Interviewer: The surface this antibody Fv covers is a patch of helix, strands and loops on a cytochrome b5 heme-binding domain-containing protein from Bacillota.

The target sequence, possibly one domain of that protein, is: MEEITVEKTFTLKELAHYNGQDGAPAYIAVDGVVYDVSQRSAWKNGQHHGYKAGNDFSEQIKRAPHEKSVLPRLPKVGKLIN

The starting Fv is: VH: QVQLQESGPGLVKPSETLSLTCTVSGFSISDDNWHWVRQAPGKGLEWLGVIYSSGKTKYNTPFTSRLTISVDTSKNQFSLKLSSVTAADTAVYYCARSHRGAFDHWGQGTLVTVSS VL: EIVLTQSPDFQSVTPKEKVTITCRASQSVLLLLHWYQQKPDQSPKLLIKHVNWLASGIPSRFSGSGSGTDFTLTINSLEAEDAATYYCQQSLGGIWTFGQGTKLEIK

Structure prediction before any mutation:
Amino acid sequence: MEEITVEKTFTLKELAHYNGQDGAPAYIAVDGVVYDVSQRSAWKNGQHHGYKAGNDFSEQIKRAPHEKSVLPRLPKVGKLIN
Amino acid sequence: QVQLQESGPGLVKPSETLSLTCTVSGFSISDDNWHWVRQAPGKGLEWLGVIYSSGKTKYNTPFTSRLTISVDTSKNQFSLKLSSVTAADTAVYYCARSHRGAFDHWGQGTLVTVSS
Amino acid sequence: EIVLTQSPDFQSVTPKEKVTITCRASQSVLLLLHWYQQKPDQSPKLLIKHVNWLASGIPSRFSGSGSGTDFTLTINSLEAEDAATYYCQQSLGGIWTFGQGTKLEIK
């Protein structure tokens, strides 16, 4: 019998609900991986230097190497899909 | 460790205002979201409302005209006021903290009886 | 306005058996669905957050599954101490709701 592993997936519309507002968790997507940034002080209220949680951050992170170095320490919550 | 304790009168007369306070210890109240939930005897849990770390409030629809949730950061407390109470408001009242949508800390609950 | 309907309302169960409790949402709650255990005269206790993430200190016999509108809490091998009322809760949007509860008793 094949073991089935349930993997959490997010469309961009679904991801937008995880914006750190009104008690929502704050998530970002980078290169197809969805990360939880809720416990990061830098993402207070779902905001980080004008960037908003609930979005694909892949292009923005290319210009933020210190942000990229934090990703391995963040909880991974799923994958971004179309 | 975050700890929550409800306090207030256990008996309230009909038409008066029910007033409860939740004292938070082990964490700063300004950093989280704080809720009131109640449970009538023998019944299920009912979410009343929240005060977010931003100071914004949201109330469950039946309570929008009667419920006020507020915070006192200097005492590390948040409170509930429910006006114009009836016997239907008799319940155990819980305060709770939420993190990422889940209630991970609850007070012990306090029974409030609405009776003449 | 999201209604959560649990099934069953009540179940009498033999120890060591597998128990399944369902929670159906009136509209999608994505993965923002959580489970609580409440024993008589006690506060609710968080069991599972975000569908399938076990809370700290919760035995591995508890598990959760589902997404969108249909969710399941499973107790793989029931223990006597698991006799309690179980609630699902959703946190999508601004108004949060609980299911009506499922009471488990030991035969």

What does the patch offer?

Designer: The target presents E14 and H17 in helix, K8, F10, Y27 and D36 on strands, and Y18, D22, G23, P25, S38 and Q39 in loops. Binder residues carry HC or LC for heavy or light chain, numbered sequentially along each. All structures and binding effects here are computed rather than measured, and may be mistaken.

Interviewer: Each mutant is built on the best design so far, the template. Does HC R100→K/LC L32→Y leave the starting affinity intact?

Designer: No, predicted affinity drops. Neither the start nor this mutant can be placed reliably on the target, so contacts cannot explain why. The start remains the template.

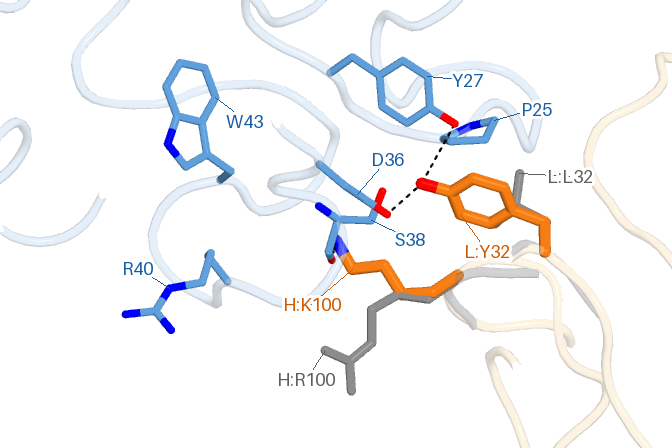
HC R100→K/LC L32→Y, with the old binder laid onto the new pose, old side chains gray, new ones orange, and target residues including P25, Y27 and D36 blue. Only one of the repeated predictions is pictured each time, with dashes for its possible hydrogen bonds; the description keeps to bonds found in a majority of the models.

Interviewer: Is the HC H99→Y/LC W96→Y mutant worse at binding than the template?

Designer: No, it's predicted to be far better, and a credible pose emerges. HC Y99 in CDR-H3 rests against target Q39, while LC Y96 in CDR-L3 only grazes target D22 and G23. With no reliable earlier pose and both changes arriving together, neither can claim the credit. Both enter the template.

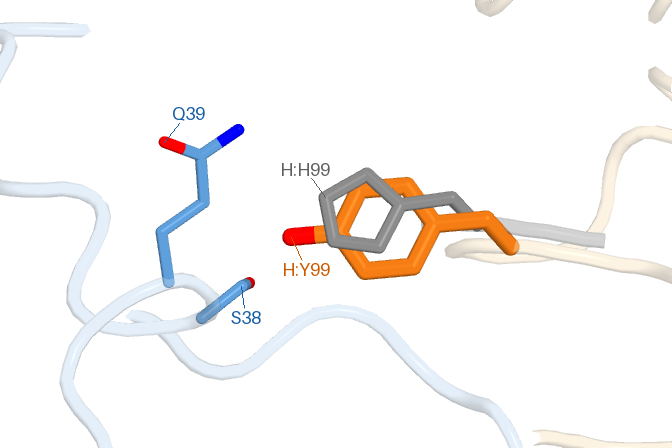
HC H99→Y beside target S38 and Q39.

Interviewer: Would swapping the template for the LC W53→E mutant improve our hit?

Designer: Yes, a predicted improvement. The tryptophan in CDR-L2 hardly reaches target K8, whereas glutamate forms a salt bridge with it. The likely benefit is a complementary charge where a bulky ring contributes little. LC E53 is carried forward.

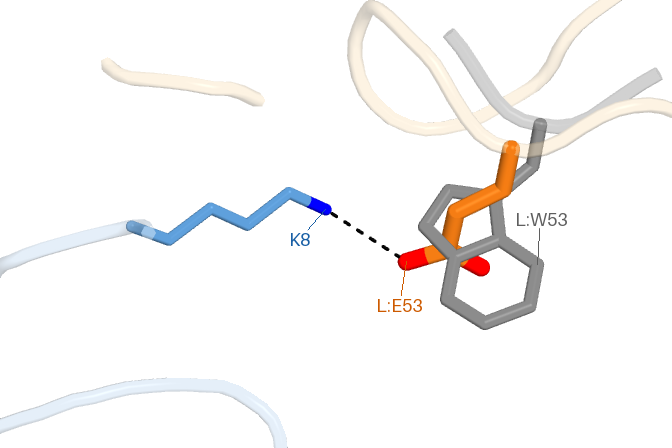
LC W53→E beside target K8.

Interviewer: Rate HC Y99→S/HC R100→N as positive, negative or null for affinity.

Designer: Null, most likely, by the prediction. In CDR-H3, serine gives up the tyrosine's contact with target Q39. Asparagine stays against target P25 but loses the arginine's packing on S38 and salt bridge to D36. LC H50 gains contact with target P25, which may compensate, though the contacts don't fully explain such tolerance. The template stays.

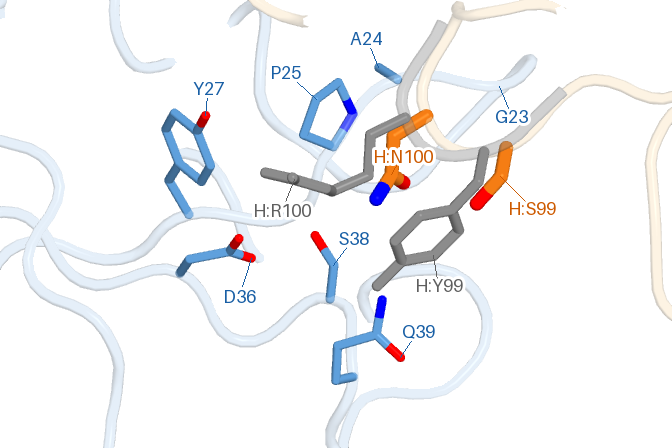
HC Y99→S/HC R100→N with target P25, D36, S38 and Q39.

Interviewer: Rate HC R100→N/LC H50→E: helps, hurts or neutral?

Designer: Neutral, as modelled, so neither is kept. HC N100 again lacks the bridge to target D36, but retains P25 and hydrogen-bonds to S38. In CDR-L2, LC E50 trades a backbone hydrogen bond with target K8 for a hydrogen bond to Y27, and LC E53 loses its salt bridge. The gains may roughly offset the losses.

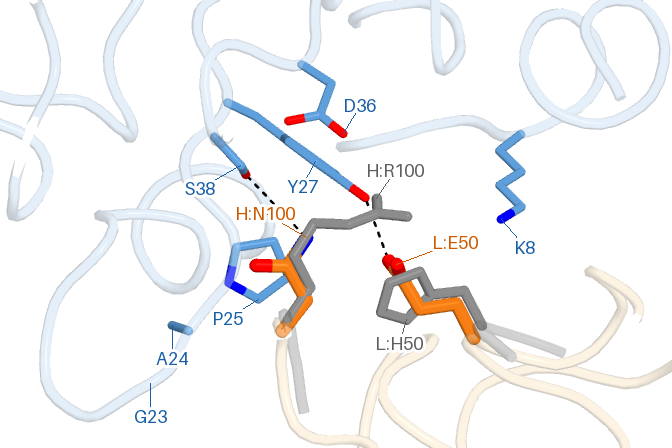
HC R100→N/LC H50→E with target K8, P25, Y27, D36 and S38.

Interviewer: Does HC K56→N/LC L31→I leave affinity intact?

Designer: No, computed affinity falls. In CDR-L1, isoleucine keeps the leucine's packing on target K8 and F10 and its backbone hydrogen bond to Y18, and adds packing on Y18 and Y27. In CDR-H2, however, the neutral asparagine loses the salt bridge to target D22, and HC K58 loses its own as well. I suspect that lost charge pairing outweighs the extra packing.

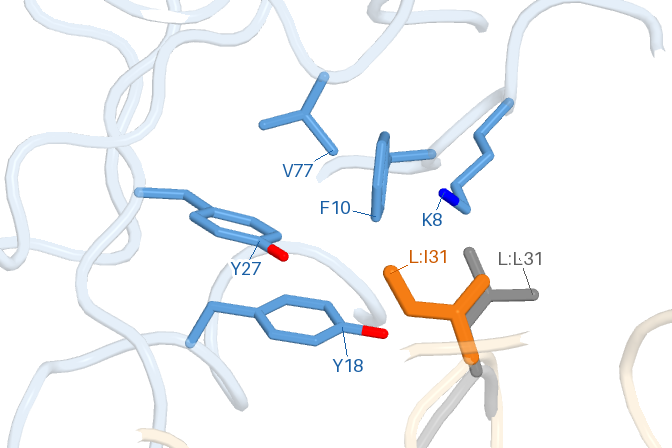
LC L31→I among target K8, F10, Y18 and Y27.

Interviewer: Is the LC L31→Y/LC L92→D mutant worse at binding than the template?

Designer: Yes, far worse in the prediction, and the binder adopts a different pose. LC Y31 leaves target K8, F10 and Y18 for M1 and D36, hydrogen-bonding to the latter. In CDR-L3, LC D92 replaces the leucine's packing on target H17 with a hydrogen bond to Y18. The larger ring, the new charge or both may be incompatible with the earlier fit.

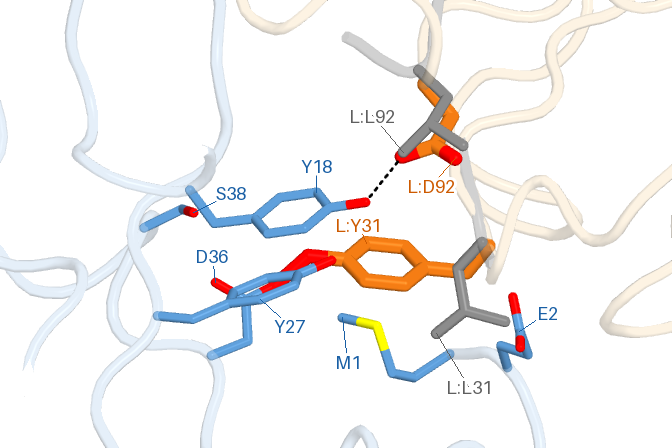
LC L31→Y/LC L92→D with target M1, Y18 and D36, the old binder superposed on the new pose.

Interviewer: Would moving to HC K58→E/HC G101→T improve our hit?

Designer: No, a predicted setback. Reversing the charge at HC 58 removes its salt bridge to target D22. In CDR-H3, the glycine's backbone hydrogen-bonds to the backbone of target G23, while threonine merely brushes G23, A24 and P25. Having no side chain may let glycine approach that closely, but either loss could account for the result.

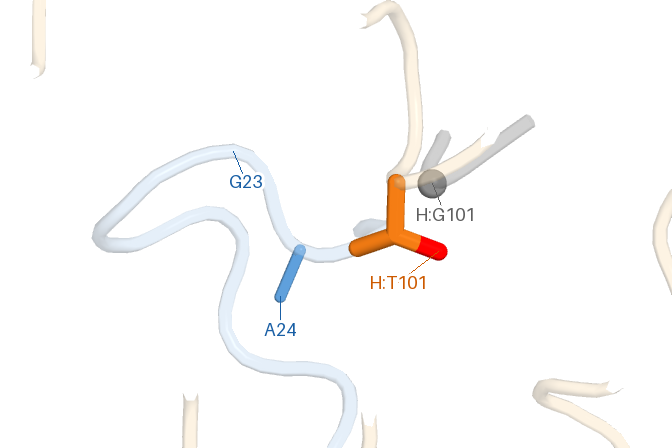
HC G101→T beside target G23 and A24.

Interviewer: Is HC Y52→N/HC K58→Y positive, negative or null for affinity?

Designer: Strongly negative, the prediction suggests. HC Y52 in CDR-H2 lies against target D22 and G23, and the smaller asparagine scarcely reaches D22. HC Y58 packs against target D22 and hydrogen-bonds to it, but lacks the lysine's charge. Together they probably loosen the hold on that loop.

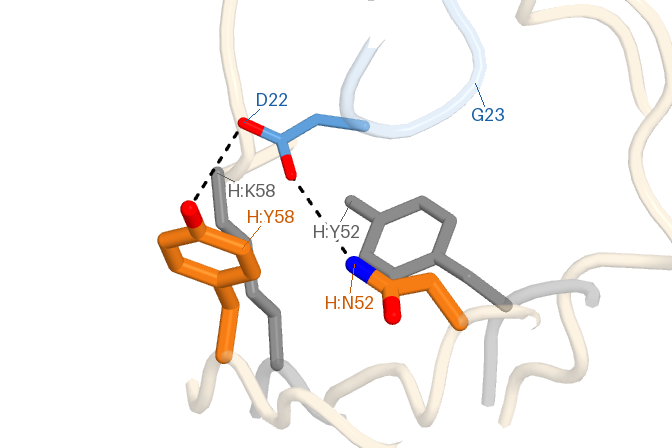
HC Y52→N/HC K58→Y with target D22 and G23.

Interviewer: And HC R100→A/LC L30→G: helps, hurts or neutral?

Designer: It hurts predicted binding. Alanine keeps target P25 but loses S38 and the D36 salt bridge. In CDR-L1, leucine covers target E14, H17 and Y18, whereas glycine only skims Y18. LC N52 and LC E53 also lose their bonds to target K8. Since other mutants tolerate losing the arginine, I suspect the glycine, though it isn't tested alone.

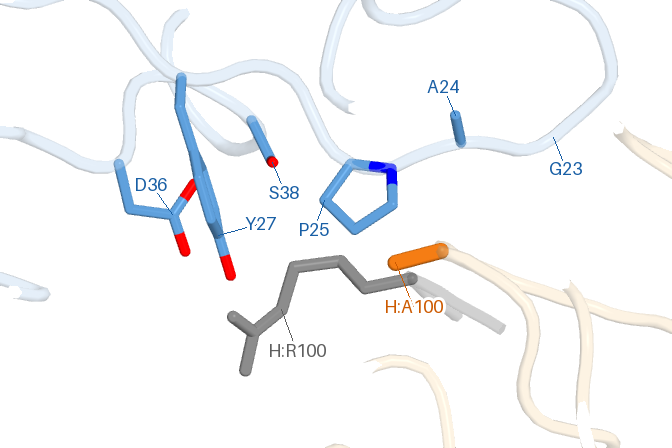
HC R100→A with target P25, D36 and S38.

Interviewer: Does HC Y52→F/LC L30→I leave affinity intact?

Designer: Predicted affinity actually increases. Phenylalanine meets target D22 and G23 just as tyrosine does, so the hydroxyl seems dispensable. Isoleucine covers target E14, H17 and Y18 like leucine, with different branching. The unchanged partners don't explain the gain or show which change supplies it. Both join the template.

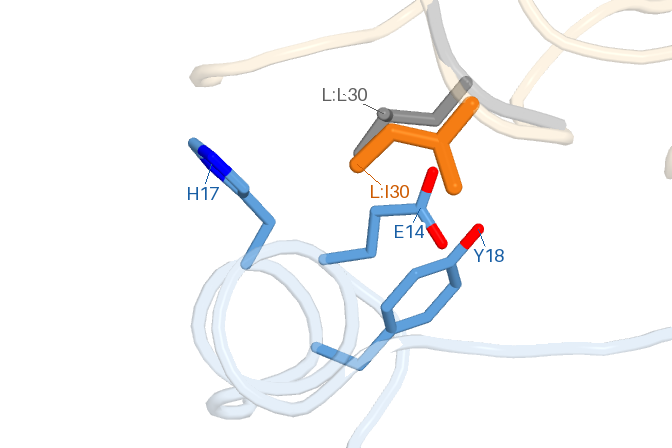
LC L30→I with target E14, H17 and Y18.

Interviewer: Is the HC Y99→Q/LC G94→K mutant worse at binding than this template?

Designer: Yes, it's modelled as worse. HC Y99 hydrogen-bonds to target Q39 in this template, and glutamine makes no lasting contact. In CDR-L3, LC G94 lightly touches target D22, but lysine finds no stable partner despite that nearby acid. The earlier tolerance of serine at HC 99 makes me wary of blaming the lost tyrosine alone.

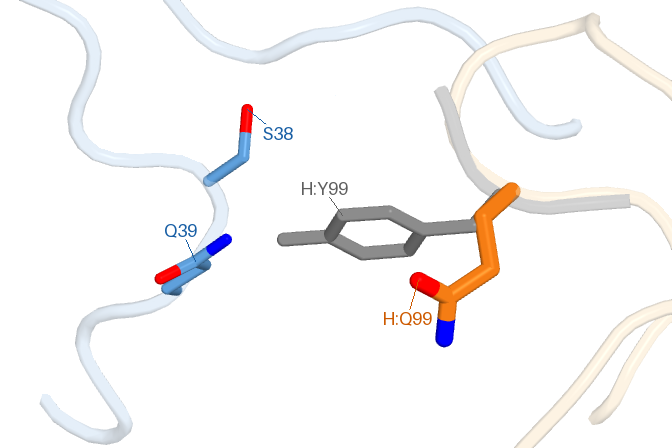
HC Y99→Q beside target S38 and Q39.

Interviewer: Would swapping the template for HC K56→Y improve our hit?

Designer: No, it's expected to be a setback. Lysine both packs against target D22 and forms a salt bridge with it, while tyrosine keeps only the packing. Because this change stands alone, it gives more direct evidence that the positive charge matters here.

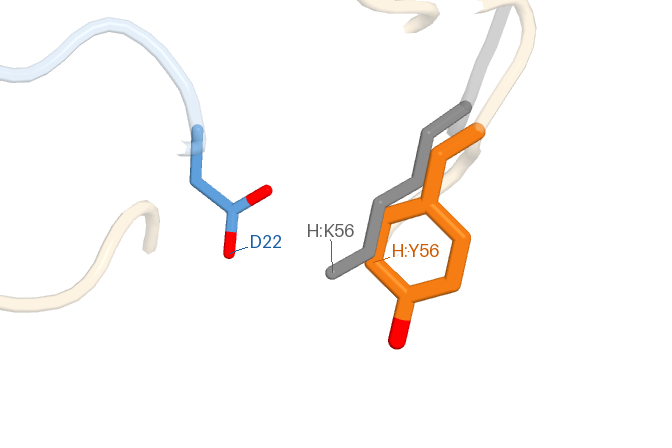
HC K56→Y beside target D22.

Interviewer: Rate HC F52→M/HC K58→A as positive, negative or null.

Designer: Negative, by a large computed margin. Methionine holds on to target D22 but not G23, and alanine cannot form the salt bridge to D22. HC Y99 gains packing on target Q39, evidently without making up the difference. A flexible chain may cover the loop less well than a flat ring, although the missing charge could matter as much.

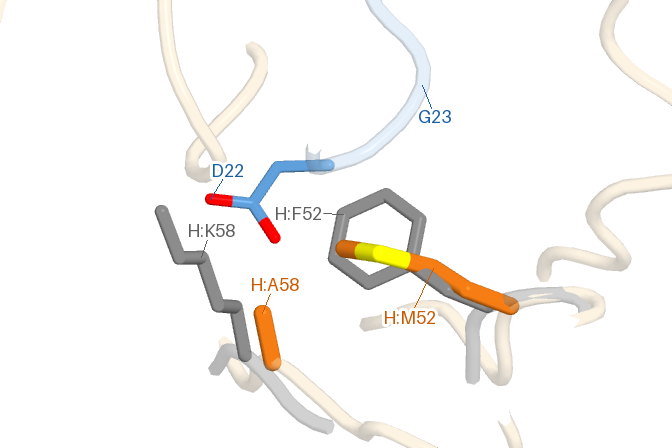
HC F52→M/HC K58→A with target D22 and G23.

Interviewer: Rate HC R100→A/LC I30→G: helps, hurts or neutral?

Designer: Hurts, according to the prediction. Alanine again retains only target P25, and glycine reduces the packing on target E14, H17 and Y18 to a faint touch on Y18. LC H50 and LC E53 lose their bonds to target K8. As with the earlier pairing, removing these side chains seems to unsettle CDR-L2 too.

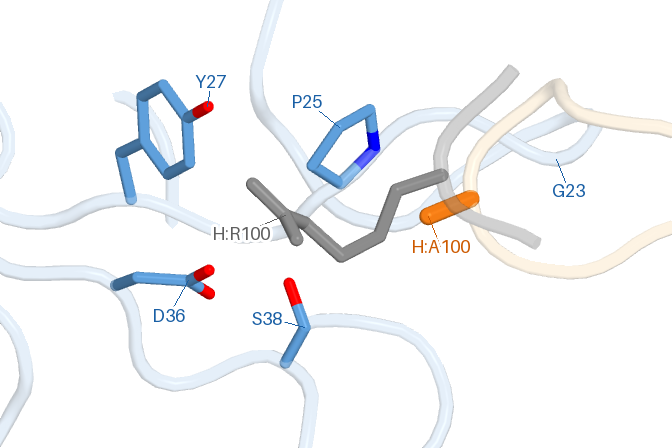
HC R100→A with target G23, P25, Y27, D36 and S38.

Interviewer: Does HC F52→H/HC K58→Y leave affinity intact?

Designer: No, predicted affinity drops sharply, and the pose shifts. The smaller, more polar histidine ring touches target D22 but loses G23, and tyrosine replaces the D22 salt bridge with no steady contact. HC K56 stops packing on target D22, while LC H50 and LC N52 lose their hydrogen bonds to target K8. Disturbing CDR-H2 appears to affect both chains.

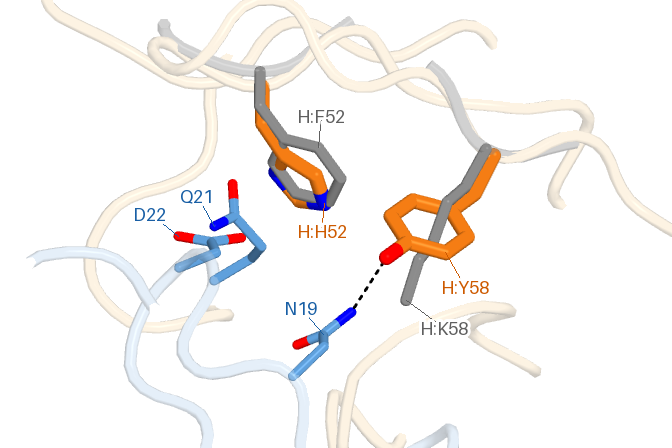
HC F52→H/HC K58→Y with target N19, Q21 and D22, the old binder overlaid on the new pose.

Interviewer: Is the LC L32→H mutant worse at binding than the template?

Designer: Yes, it's predicted to be far worse. This CDR-L1 leucine nestles against target Y18 and P25. Histidine keeps P25 but leaves Y18 to pack against and hydrogen-bond to target Y27. The pose moves, and HC K56 loses its packing on target D22. The site seems to suit a nonpolar side chain better than a polar ring.

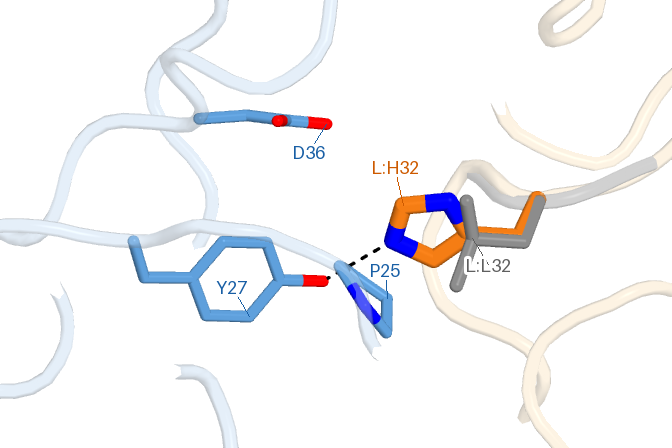
LC L32→H with target P25, Y27 and D36, the old binder superposed on the new pose.

Interviewer: Would adopting HC N33→Q/LC L92→Y improve our hit?

Designer: No, a modelled setback. In CDR-H1, the longer glutamine turns a marginal touch on target G23 into packing, and LC Y92 meets target H17 as leucine does. However, HC F52 loses target G23, and HC K56 no longer packs on target D22. The glutamine may crowd its neighbours, though the tyrosine could also contribute.

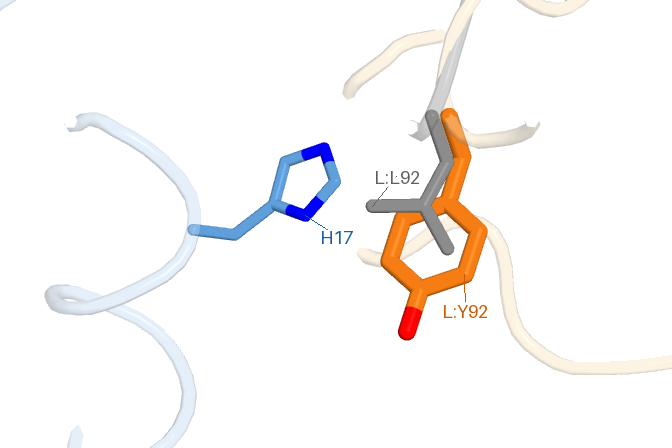
LC L92→Y beside target H17.

Interviewer: Which design ranks best overall?

Designer: The one carrying HC Y52→F/HC H99→Y/LC L30→I/LC W53→E/LC W96→Y. It is predicted to bind far better than the start, with a confidently modelled interface.

Its sequence is: VH: QVQLQESGPGLVKPSETLSLTCTVSGFSISDDNWHWVRQAPGKGLEWLGVIFSSGKTKYNTPFTSRLTISVDTSKNQFSLKLSSVTAADTAVYYCARSYRGAFDHWGQGTLVTVSS VL: EIVLTQSPDFQSVTPKEKVTITCRASQSVILLLHWYQQKPDQSPKLLIKHVNELASGIPSRFSGSGSGTDFTLTINSLEAEDAATYYCQQSLGGIYTFGQGTKLEIK

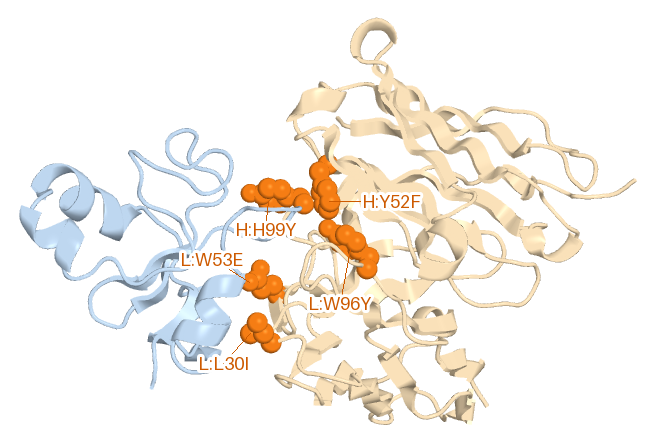
The whole final complex, with the target pale blue, the binder pale orange and side chains that differ from the start as orange spheres.

Interviewer: What does this target want from a binder?

Designer: The predictions favor complementary charges alongside nonpolar packing. Target D22 pairs with lysines at HC 56 and HC 58, while a phenyl ring at HC 52 covers target D22 and G23, and glycine at HC 101 may allow a close backbone approach. Target K8 favors glutamate over tryptophan at LC 53, with hydrogen bonds from LC H50 and LC N52.

Aliphatic side chains at LC 30, 31, 32 and 92 cover the target surface around F10, H17, Y18 and P25. HC Y99 and HC R100 reach target Q39 and D36, but look more negotiable, since serine and asparagine together give comparable predicted binding.

The predictions argue against removing the CDR-H2 lysines, particularly along with the phenyl ring, and against putting a polar ring at LC 32. Paired changes also caution against glycine at LC 30, and against tyrosine at LC 31 combined with aspartate at LC 92.